# Mutations in a minibinder modelled against 3-hydroxylacyl-ACP dehydratase

A phenylalanine on one of the target's strands is the landmark of this site, surrounded in the starting model by side chains from the binder's first helix. The target is 3-hydroxylacyl-ACP dehydratase from Gammaproteobacteria, and the binder is a miniprotein of 83 residues. All structures and outcomes below were computed from a structural model and remain plausible but untested predictions.

Target sequence: MLKDREALCALIPHAGDMCLIERVAEWDDKRIRCLSNTHLDPRHPLRRAGRLHAVHGIEYAAQAAALHGALLTGHRRNTPAATPGRLVAVRDVVFSAVRLDELAQTLVIEAERLIASGEGVIYRFSVGAGGRELLHGRLSVLGGSPPA

Starting binder sequence: MLFLAYLFDVLLAAAPRFKRLGEEDDELYEAIVAYFRLFPPEELEEAERALERKREEARREGMSPDEERAFRLARRALREAMQ

Predicted starting complex, target first:
Amino acid sequence: MLKDREALCALIPHAGDMCLIERVAEWDDKRIRCLSNTHLDPRHPLRRAGRLHAVHGIEYAAQAAALHGALLTGHRRNTPAATPGRLVAVRDVVFSAVRLDELAQTLVIEAERLIASGEGVIYRFSVGAGGRELLHGRLSVLGGSPPA
Amino acid sequence: MLFLAYLFDVLLAAAPRFKRLGEEDDELYEAIVAYFRLFPPEELEEAERALERKREEARREGMSPDEERAFRLARRALREAMQ
């Protein structure tokens, strides 16, 4: 059990309703798998007119990547003031769904670290539900500071 | 994770894919405005400055029609969210 949701959200720069990851199912030095049912919540902060647009799957992936970076560094809340893990690029995104809110099954968010170069890290990500892929792509995170 | 400064990249990557799935630009635009409205005005002002820096860089590299459209949509969405 990687912490309750409150402890998990403290590792990334989002709190409250904008912390979209509910649970880390597993992780290692190269990858992380996260779970969430927040797409089913009618109060989801990104839901509008009853719809949660699939583009927001990228935010789920970005939070999973940020969480992975925090776990790798043993990051605690007392890390120096630099913004931990900022999304700086998104590439090769493929969507297989238009909306996330139509799916009753738990979202599975996977992020795999491909390359660490200088201050940046490239992740390959996917978001799925019930064995069905909803989107995948690559994202780059800047500011996963090397250990001091 | 706040990535307002790079939301241009999201618009650029996502817009053509949603058109292939039958999604209209209006639905993507509304989703982006909803995202911006979650943030306080001072962060939106910072995002506007970051977007303009990104636009200037793109102009130096040569802007494609898709890039120009993504900048227009992003700027319009920021303005609407700040109202």
């Amino acid at each position: 059990m990687l912490k309750d949701r409150e402890a998990l959200c403290a590792l990334i720069p989002h709190a409250g309703d904008m912390c979209l990851i509910e649970r880390v199912a597993e992780w290692d030095d190269k990858r992380i798998r996260c779970l969430s049912n927040t797409h089913l919540d009618p109060r989801h902060p990104l839901r509008r007119a009853g719809r949660l647009h699939a583009v927001h799957g990228i935010e789920y992936a970005a939070q999973a990547a940020a969480l992975h970076g925090a776990l790798l560094t043993g990051h605690r809340r007392n890390t120096p003031a630099a913004t931990p893990g900022r999304l700086v690029a998104v590439r090769d995104v493929v969507f297989s769904a238009v909306r996330l809110d139509e799916l009753a099954q738990t979202l599975v968010i996977e992020a795999e670290r491909l390359i660490a170069s200088g201050e940046g890290v490239i992740y390959r990500f996917s978001v799925g539900a019930g064995g069905r892929e909803l989107l995948h792509g690559r994202l780059s995170v800047l500011g996963g500071s090397p250990p001091a | 994770m706040l990535f307002l400064a790079y939301l241009f990249d999201v618009l650029l990557a996502a817009a053509p894919r949603f058109k292939r799935l039958g999604e209209e630009d209006d639905e993507l635009y509304e989703a982006i405005v909803a995202y911006f409205r979650l943030f306080p005005p001072e962060e939106l002002e910072e995002a506007e400055r970051a977007l303009e820096r990104k636009r200037e860089e793109a102009r130096r590299e040569g802007m494609s029609p898709d890039e120009e459209r993504a900048f227009r949509l992003a700027r319009r969405a920021l303005r609407e969210a700040m109202q």

Each candidate was made by mutating the binder in the best design so far, and was then compared with that design.

## Histidine in place of Glu27 and leucine in place of Ala31

In the binder's second helix, Glu27 formed a salt bridge with target Arg51, while Ala31 lay against target His53 and His56. With both replaced, predicted binding was far weaker. The model could not place the binder reliably, so the lost charge and the added bulk were both possible causes.

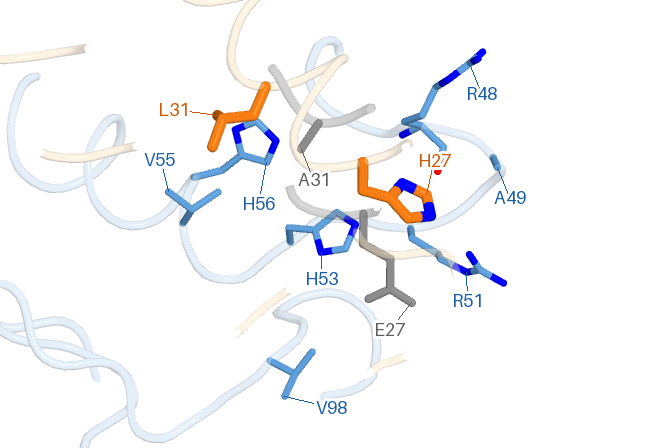
Histidine in place of Glu27 and leucine in place of Ala31 near target Arg51, His53 and His56, with old side chains gray, new ones orange and target residues blue. In every panel, a dashed line is a polar contact in that particular model; some don't hold up in repeat predictions, and the text doesn't count them.

## Valine in place of Ala31

The next candidate changed only Ala31, the neighbour of target His53 and His56, to valine. It came out far behind in the prediction, with no dependable pose. The space beside these histidines may admit a methyl group but not a branched side chain.

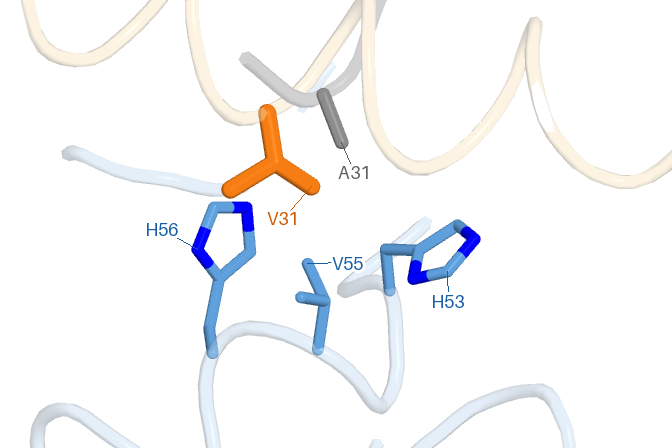
Valine in place of Ala31, laid onto the earlier design's pose beside target His53, Val55 and His56.

## Phenylalanine in place of Leu28

Leu28, also in the second helix, rested on target Val55. Phenylalanine here was predicted to diminish binding sharply. No convincing arrangement emerged, perhaps because a rigid ring could not fit where leucine had.

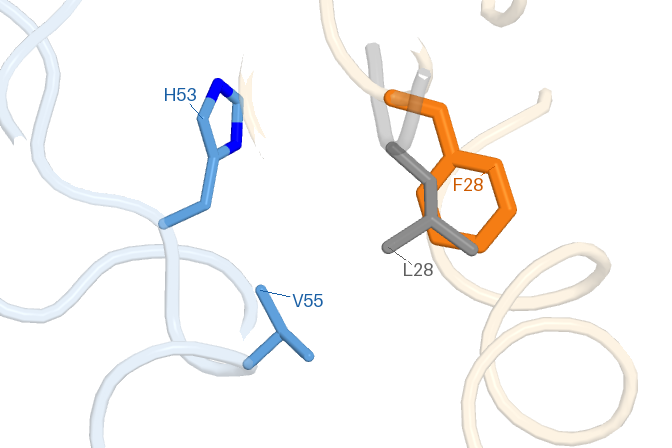
Phenylalanine in place of Leu28, with target His53 and Val55.

## Glutamate in place of Ala13

Ala13, in the first helix, only grazed target Val93. The predicted effect of glutamate was positive, and the mutation was carried forward. Glu13 lay along target Arg91 and hydrogen-bonded to the backbone of target Asp92, gains that apparently outweighed the like charge of that aspartate. Elsewhere, binder Phe39 met target His14, while binder Met1 lost its contacts with target His14 and Arg86.

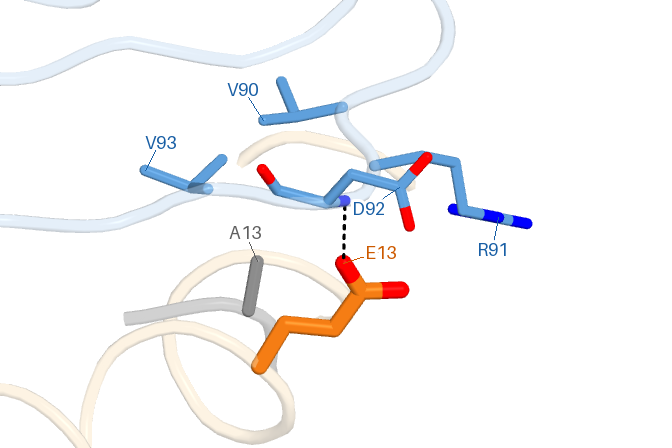
Glutamate in place of Ala13, with target Arg91, Asp92 and Val93.

## Glutamate in place of Ala5 and lysine in place of Glu23

Ala5, in the first helix, had no steady partner, whereas the loop residue Glu23 made a salt bridge with target Arg51 and a hydrogen bond to target His53. Predicted binding was much weaker for this pair. Neither new side chain engaged the target, and binder Asp9 lost its hold on target Val90. Reversing a charge near an arginine was the likelier cause, although the mutations were not separated.

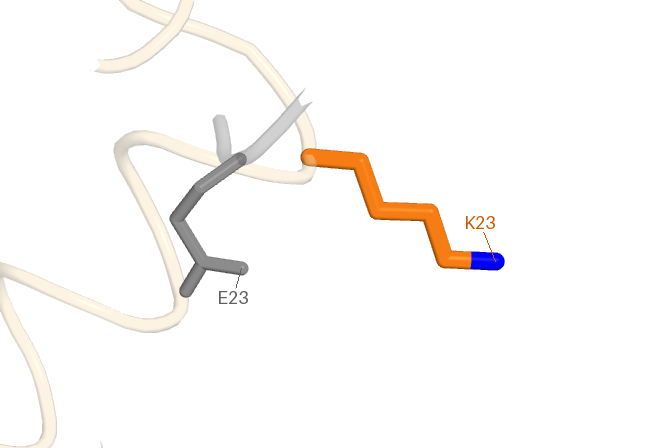
Lysine in place of Glu23, with the old binder laid onto the new pose and no target residue near enough to draw.

## Isoleucine in place of Tyr35

From the second helix, Tyr35 leaned on target Leu46 and hydrogen-bonded to target Glu59. Isoleucine had a strongly negative predicted effect and left the binder's placement uncertain. Being shorter and lacking a hydroxyl, it probably could not reproduce the tyrosine's combination of nonpolar and polar contact.

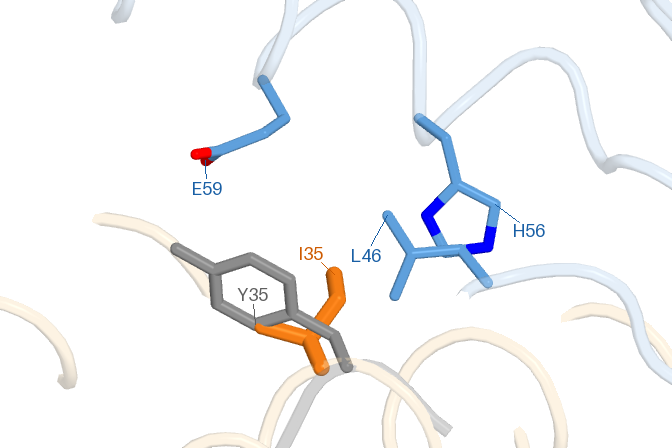
Isoleucine in place of Tyr35, with target Leu46, His56 and Glu59.

## Serine in place of Leu28 and methionine in place of Phe39

Leu28 covered target Val55, and Phe39, in a loop, touched target His14. The double mutation fell far behind in the prediction and yielded no trustworthy pose. Together with the phenylalanine result, this suggested that position 28 favors a medium-sized nonpolar residue, though Met39 may have shared the blame.

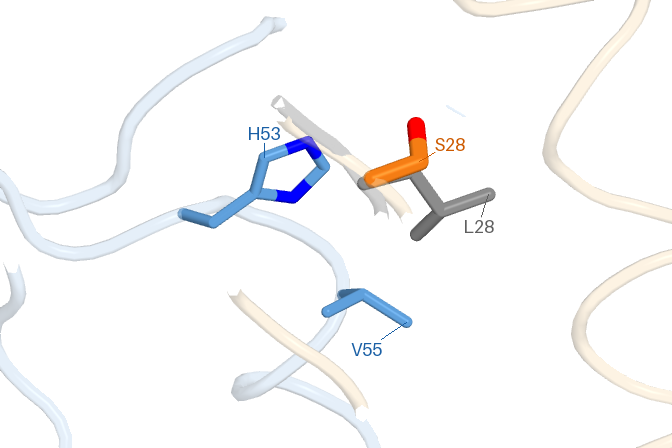
Serine in place of Leu28, with target His53 and Val55.

## Tyrosine in place of Phe18 and leucine in place of Glu27

Phe18, in the first helix, sat among target His53, Ala54, Val55, Phe95 and Val98, while Glu27 paired with target Arg51. The mutations were predicted to diminish binding greatly, and the model settled on no clear complex. A hydroxyl in a largely nonpolar pocket could have been responsible, as could the missing salt bridge.

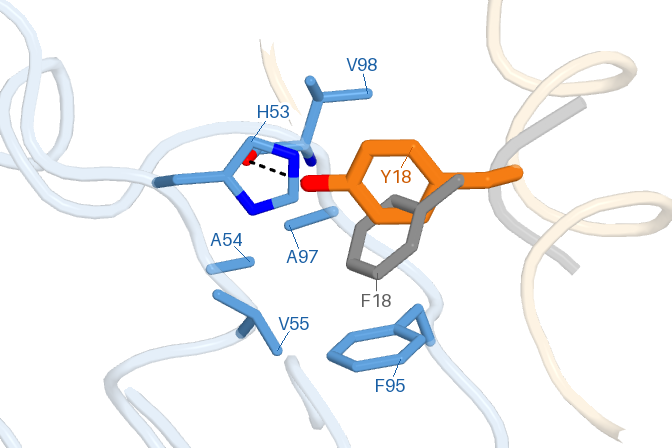
Tyrosine in place of Phe18, with target His53, Val55, Phe95 and Val98.

## Isoleucine in place of Ala5 and glycine in place of Val10

Within the first helix, Ala5 made no lasting contact and Val10 brushed target Val55 and Ile58. This candidate came out behind in the prediction. Ile5 found no partner, Gly10 only skimmed target Val90, and binder Asp9 lost its contacts with that valine. Glycine's flexibility may have loosened the helix, but its effect was not isolated.

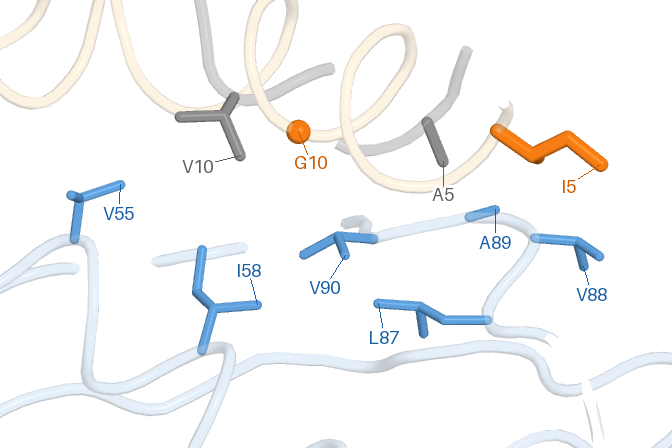
Glycine in place of Val10 and isoleucine in place of Ala5, with target Val55, Ile58 and Val90.

## Glutamine in place of Leu21

Late in the first helix, Leu21 lay across target Phe95, Ser96 and Val98. With glutamine there, predicted binding was far weaker. Gln21 kept no steady contact, and binder Ala14, Arg17 and Phe18 lost interactions with target Phe95, Val93 and His53, respectively. Contact from position 21 seemed to help seat this end of the helix.

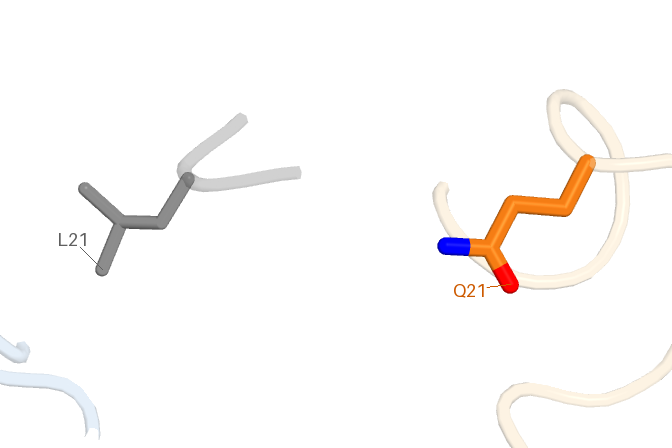
Glutamine in place of Leu21, with the old binder laid onto the new pose and no target residue near enough to draw.

## Lysine in place of Ala34 and methionine in place of Glu43

Ala34, in the second helix, lightly touched target Leu46 and Arg48, while Glu43, in the third, had no regular partner. The prediction was essentially unchanged, and neither mutation was kept. Lys34 settled on target Leu46, Met43 stayed free, and binder Glu27 and Glu30 gained contacts with target Arg48. These gains may have been offset as binder Glu13 and Phe39 stopped resting on target Arg91 and His14.

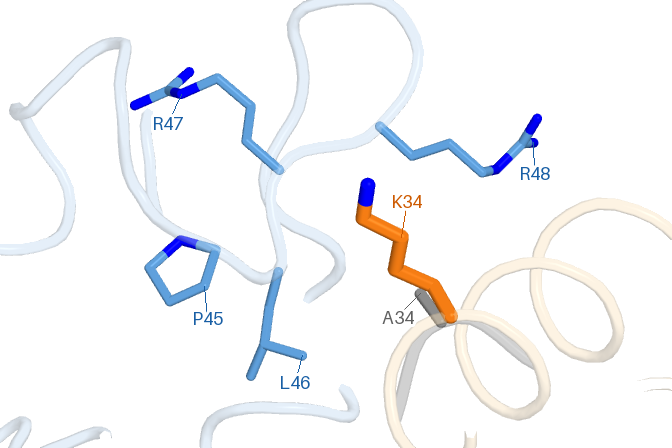
Lysine in place of Ala34, with target Leu46 and Arg48.

## Leucine in place of Tyr6

Early in the first helix, Tyr6 touched target Ile58 and Leu87. The predicted effect of leucine was negative. Leu6 reached target Leu87 and Val88 but not Ile58, and binder Asp9 and Phe39 parted from target Val90 and His14. The larger ring probably spanned the target's helix and strand more effectively.

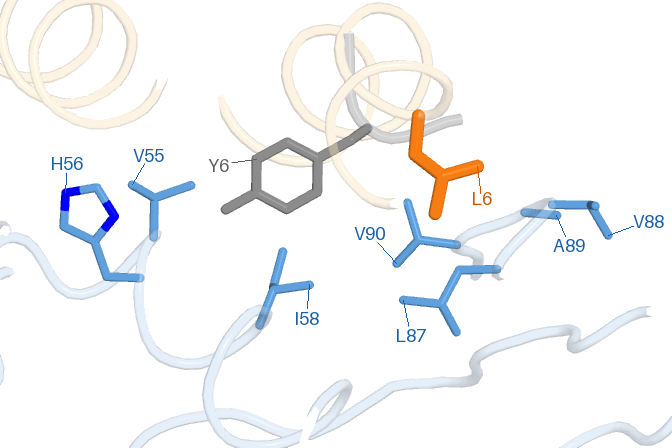
Leucine in place of Tyr6, with target Ile58, Leu87 and Val88.

## Aspartate in place of Glu30

Glu30, in the second helix, formed a salt bridge with target Arg48. Shortening it to aspartate left predicted binding about level, and glutamate was retained. Asp30 scarcely reached the arginine, which implied that this bridge contributed little.

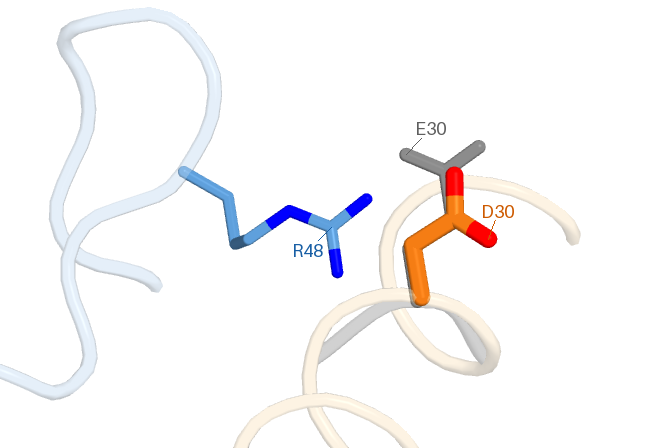
Aspartate in place of Glu30, with target Arg48.

## Aspartate in place of Glu23

The same shortening was applied to Glu23, the loop partner of target Arg51 and His53. It was predicted to diminish binding severely. Asp23 lost both interactions and lay on target Val98, while binder Phe18 slipped from target Ala54 and Val98 and binder Asp9 lost its hydrogen bond to target Val90. Negative charge was apparently insufficient without glutamate's reach.

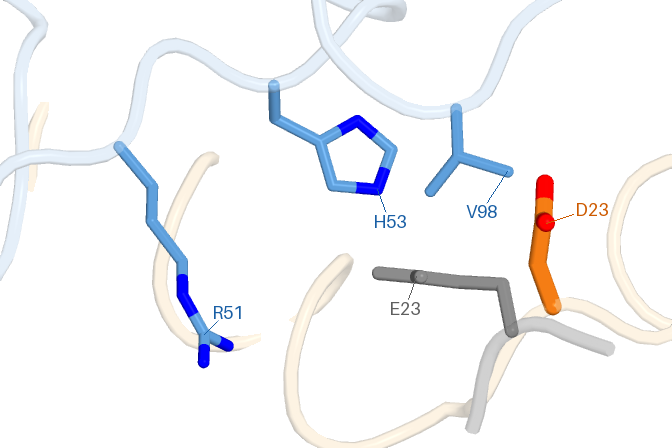
Aspartate in place of Glu23, with target Arg51, His53 and Val98.

## Glutamine in place of Arg17

Arg17, in the first helix, hydrogen-bonded to the backbone of target Val93 and touched target Val94. Glutamine came out ahead in the prediction and joined Glu13 in the best design so far. Gln17 bonded to the backbones of target Val93 and Phe95, probably because an amide can both donate and accept hydrogen bonds along an exposed main chain. Binder Glu23 meanwhile settled against target His53 and lost its salt bridge to target Arg51, suggesting that this bridge was dispensable.

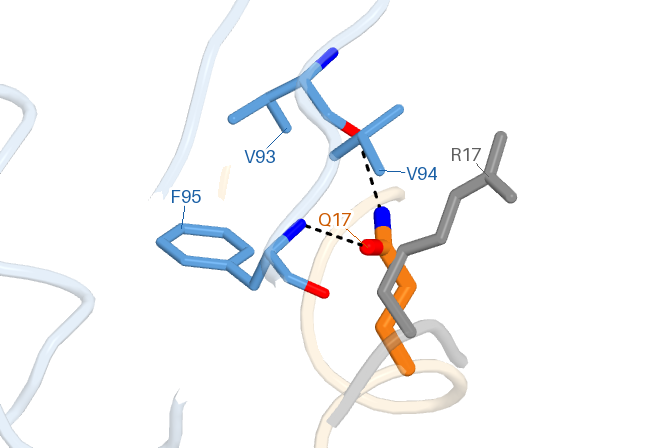
Glutamine in place of Arg17, with target Val93, Val94 and Phe95.

## Glutamate in place of Arg37

Arg37, in the second helix, had no consistent contact with the target. Reversing its charge had a neutral predicted effect, and the mutation was not adopted. Glu37 formed a salt bridge with target Arg48, and binder Met1 gained contacts with target His14, Ala62 and Ala66. The contacts did not explain the absence of a benefit.

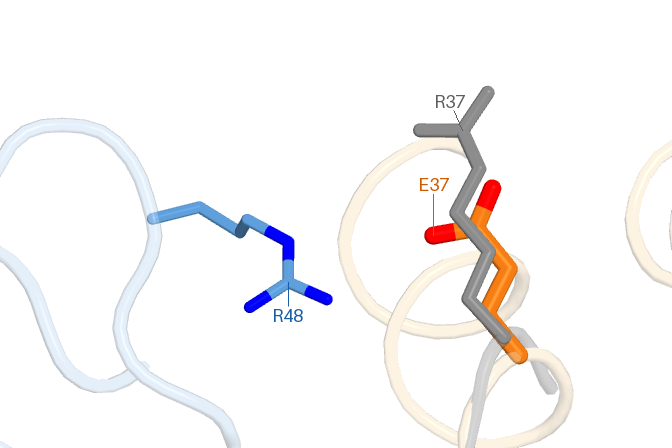
Glutamate in place of Arg37, with target Arg48.

## Arginine in place of Ala5 and glutamate in place of Leu21

Ala5 still lacked a partner, and Leu21 now rested on target Phe95, Ala97 and Val98. Predicted binding was weaker after both were replaced. Neither new residue held the target, binder Phe18 left target Ala54 and Val55, and binder Glu23 lost its bond to target His53, although the second helix gained some contact. Disengagement at position 21 was again a plausible cause, with the role of Arg5 unresolved.

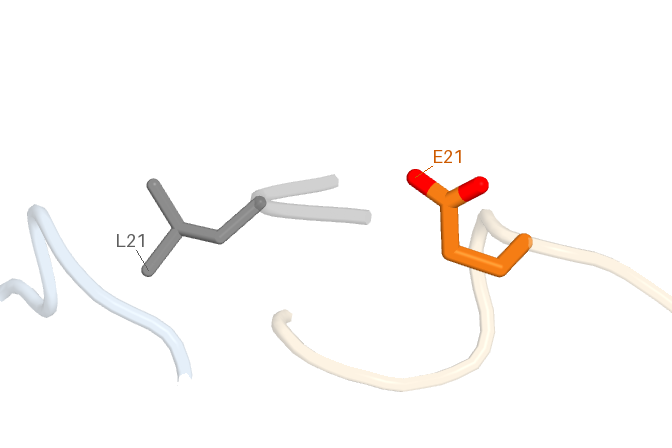
Glutamate in place of Leu21, with the old binder laid onto the new pose and no target residue near enough to draw.

## Arginine in place of Phe3

Phe3, in the binder's opening loop, made no persistent contact at this stage. Arginine made little difference to the prediction and was not kept. It lay near the like charge of target Arg86, a proximity that a flexible loop may tolerate.

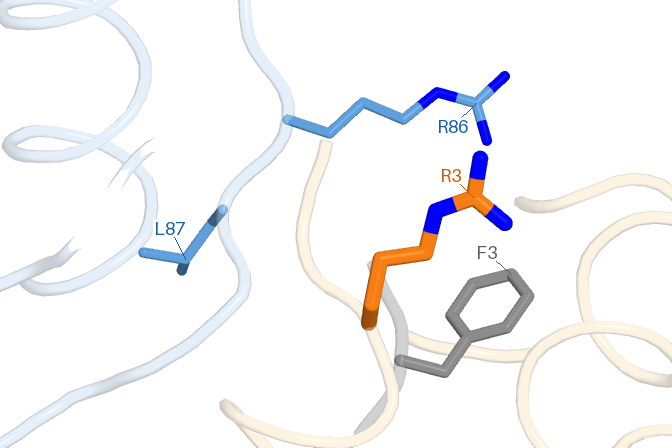
Arginine in place of Phe3, with target Arg86 and Leu87.

## Arginine in place of Leu21 and glycine in place of Asp26

Leu21 contacted target Phe95, Ala97 and Val98, while the loop residue Asp26 had no steady partner. Together the mutations were predicted to boost binding, and both were kept. Arg21 lay against target Ser96 and Val98 and hydrogen-bonded to the backbone of target Phe95. Binder Met1 and Tyr6 gained contacts with target Ala66 and Val88, and binder Phe18 lost target Val55. Arginine's long stem may have preserved the packing that glutamine and glutamate lost, while its tip added a polar bond, but Gly26 could also have helped by easing the loop's turn.

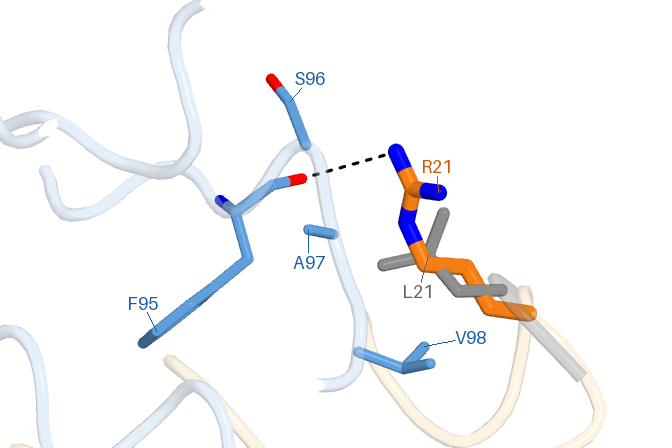
Arginine in place of Leu21, with target Phe95, Ser96, Ala97 and Val98.

## The design with Glu13, Gln17, Arg21 and Gly26

This last candidate was the best overall, with predicted binding far stronger than that of the starting design.

Final binder sequence: MLFLAYLFDVLLEAAPQFKRRGEEDGELYEAIVAYFRLFPPEELEEAERALERKREEARREGMSPDEERAFRLARRALREAMQ

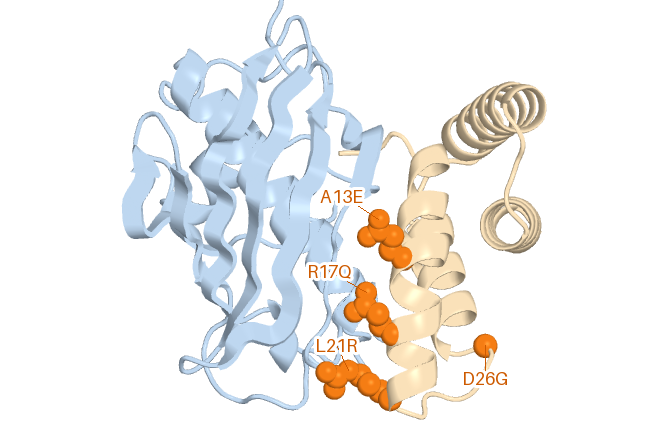
The whole final complex, with the target pale blue, the binder pale orange and side chains that differ from the start as orange spheres.

The predictions favored a first helix whose polar side chains hydrogen-bond to the target backbone from Val90 to Phe95. Binder Asp9, Glu13, Gln17 and Arg21 filled this role, with the clearest evidence for Glu13 and Gln17, each introduced alone. Elsewhere on the binder, the model preferred tyrosine at position 6, a full-length glutamate at 23 for target His53, leucine at 28 on target Val55, a small alanine at 31, and tyrosine at 35 for target Leu46 and Glu59. Binder Val10, Phe18 and Glu27 also appeared worth preserving, though they were changed only in pairs.

The predictions disfavored added bulk at binder positions 28 and 31, aliphatic replacements for the two tyrosines, a shorter or positive residue at 23, and side chains at 21 that lose touch with the target. Salt bridges to target Arg48 made little predicted difference, whereas every improvement came with a new hydrogen bond to the target backbone at or near Phe95.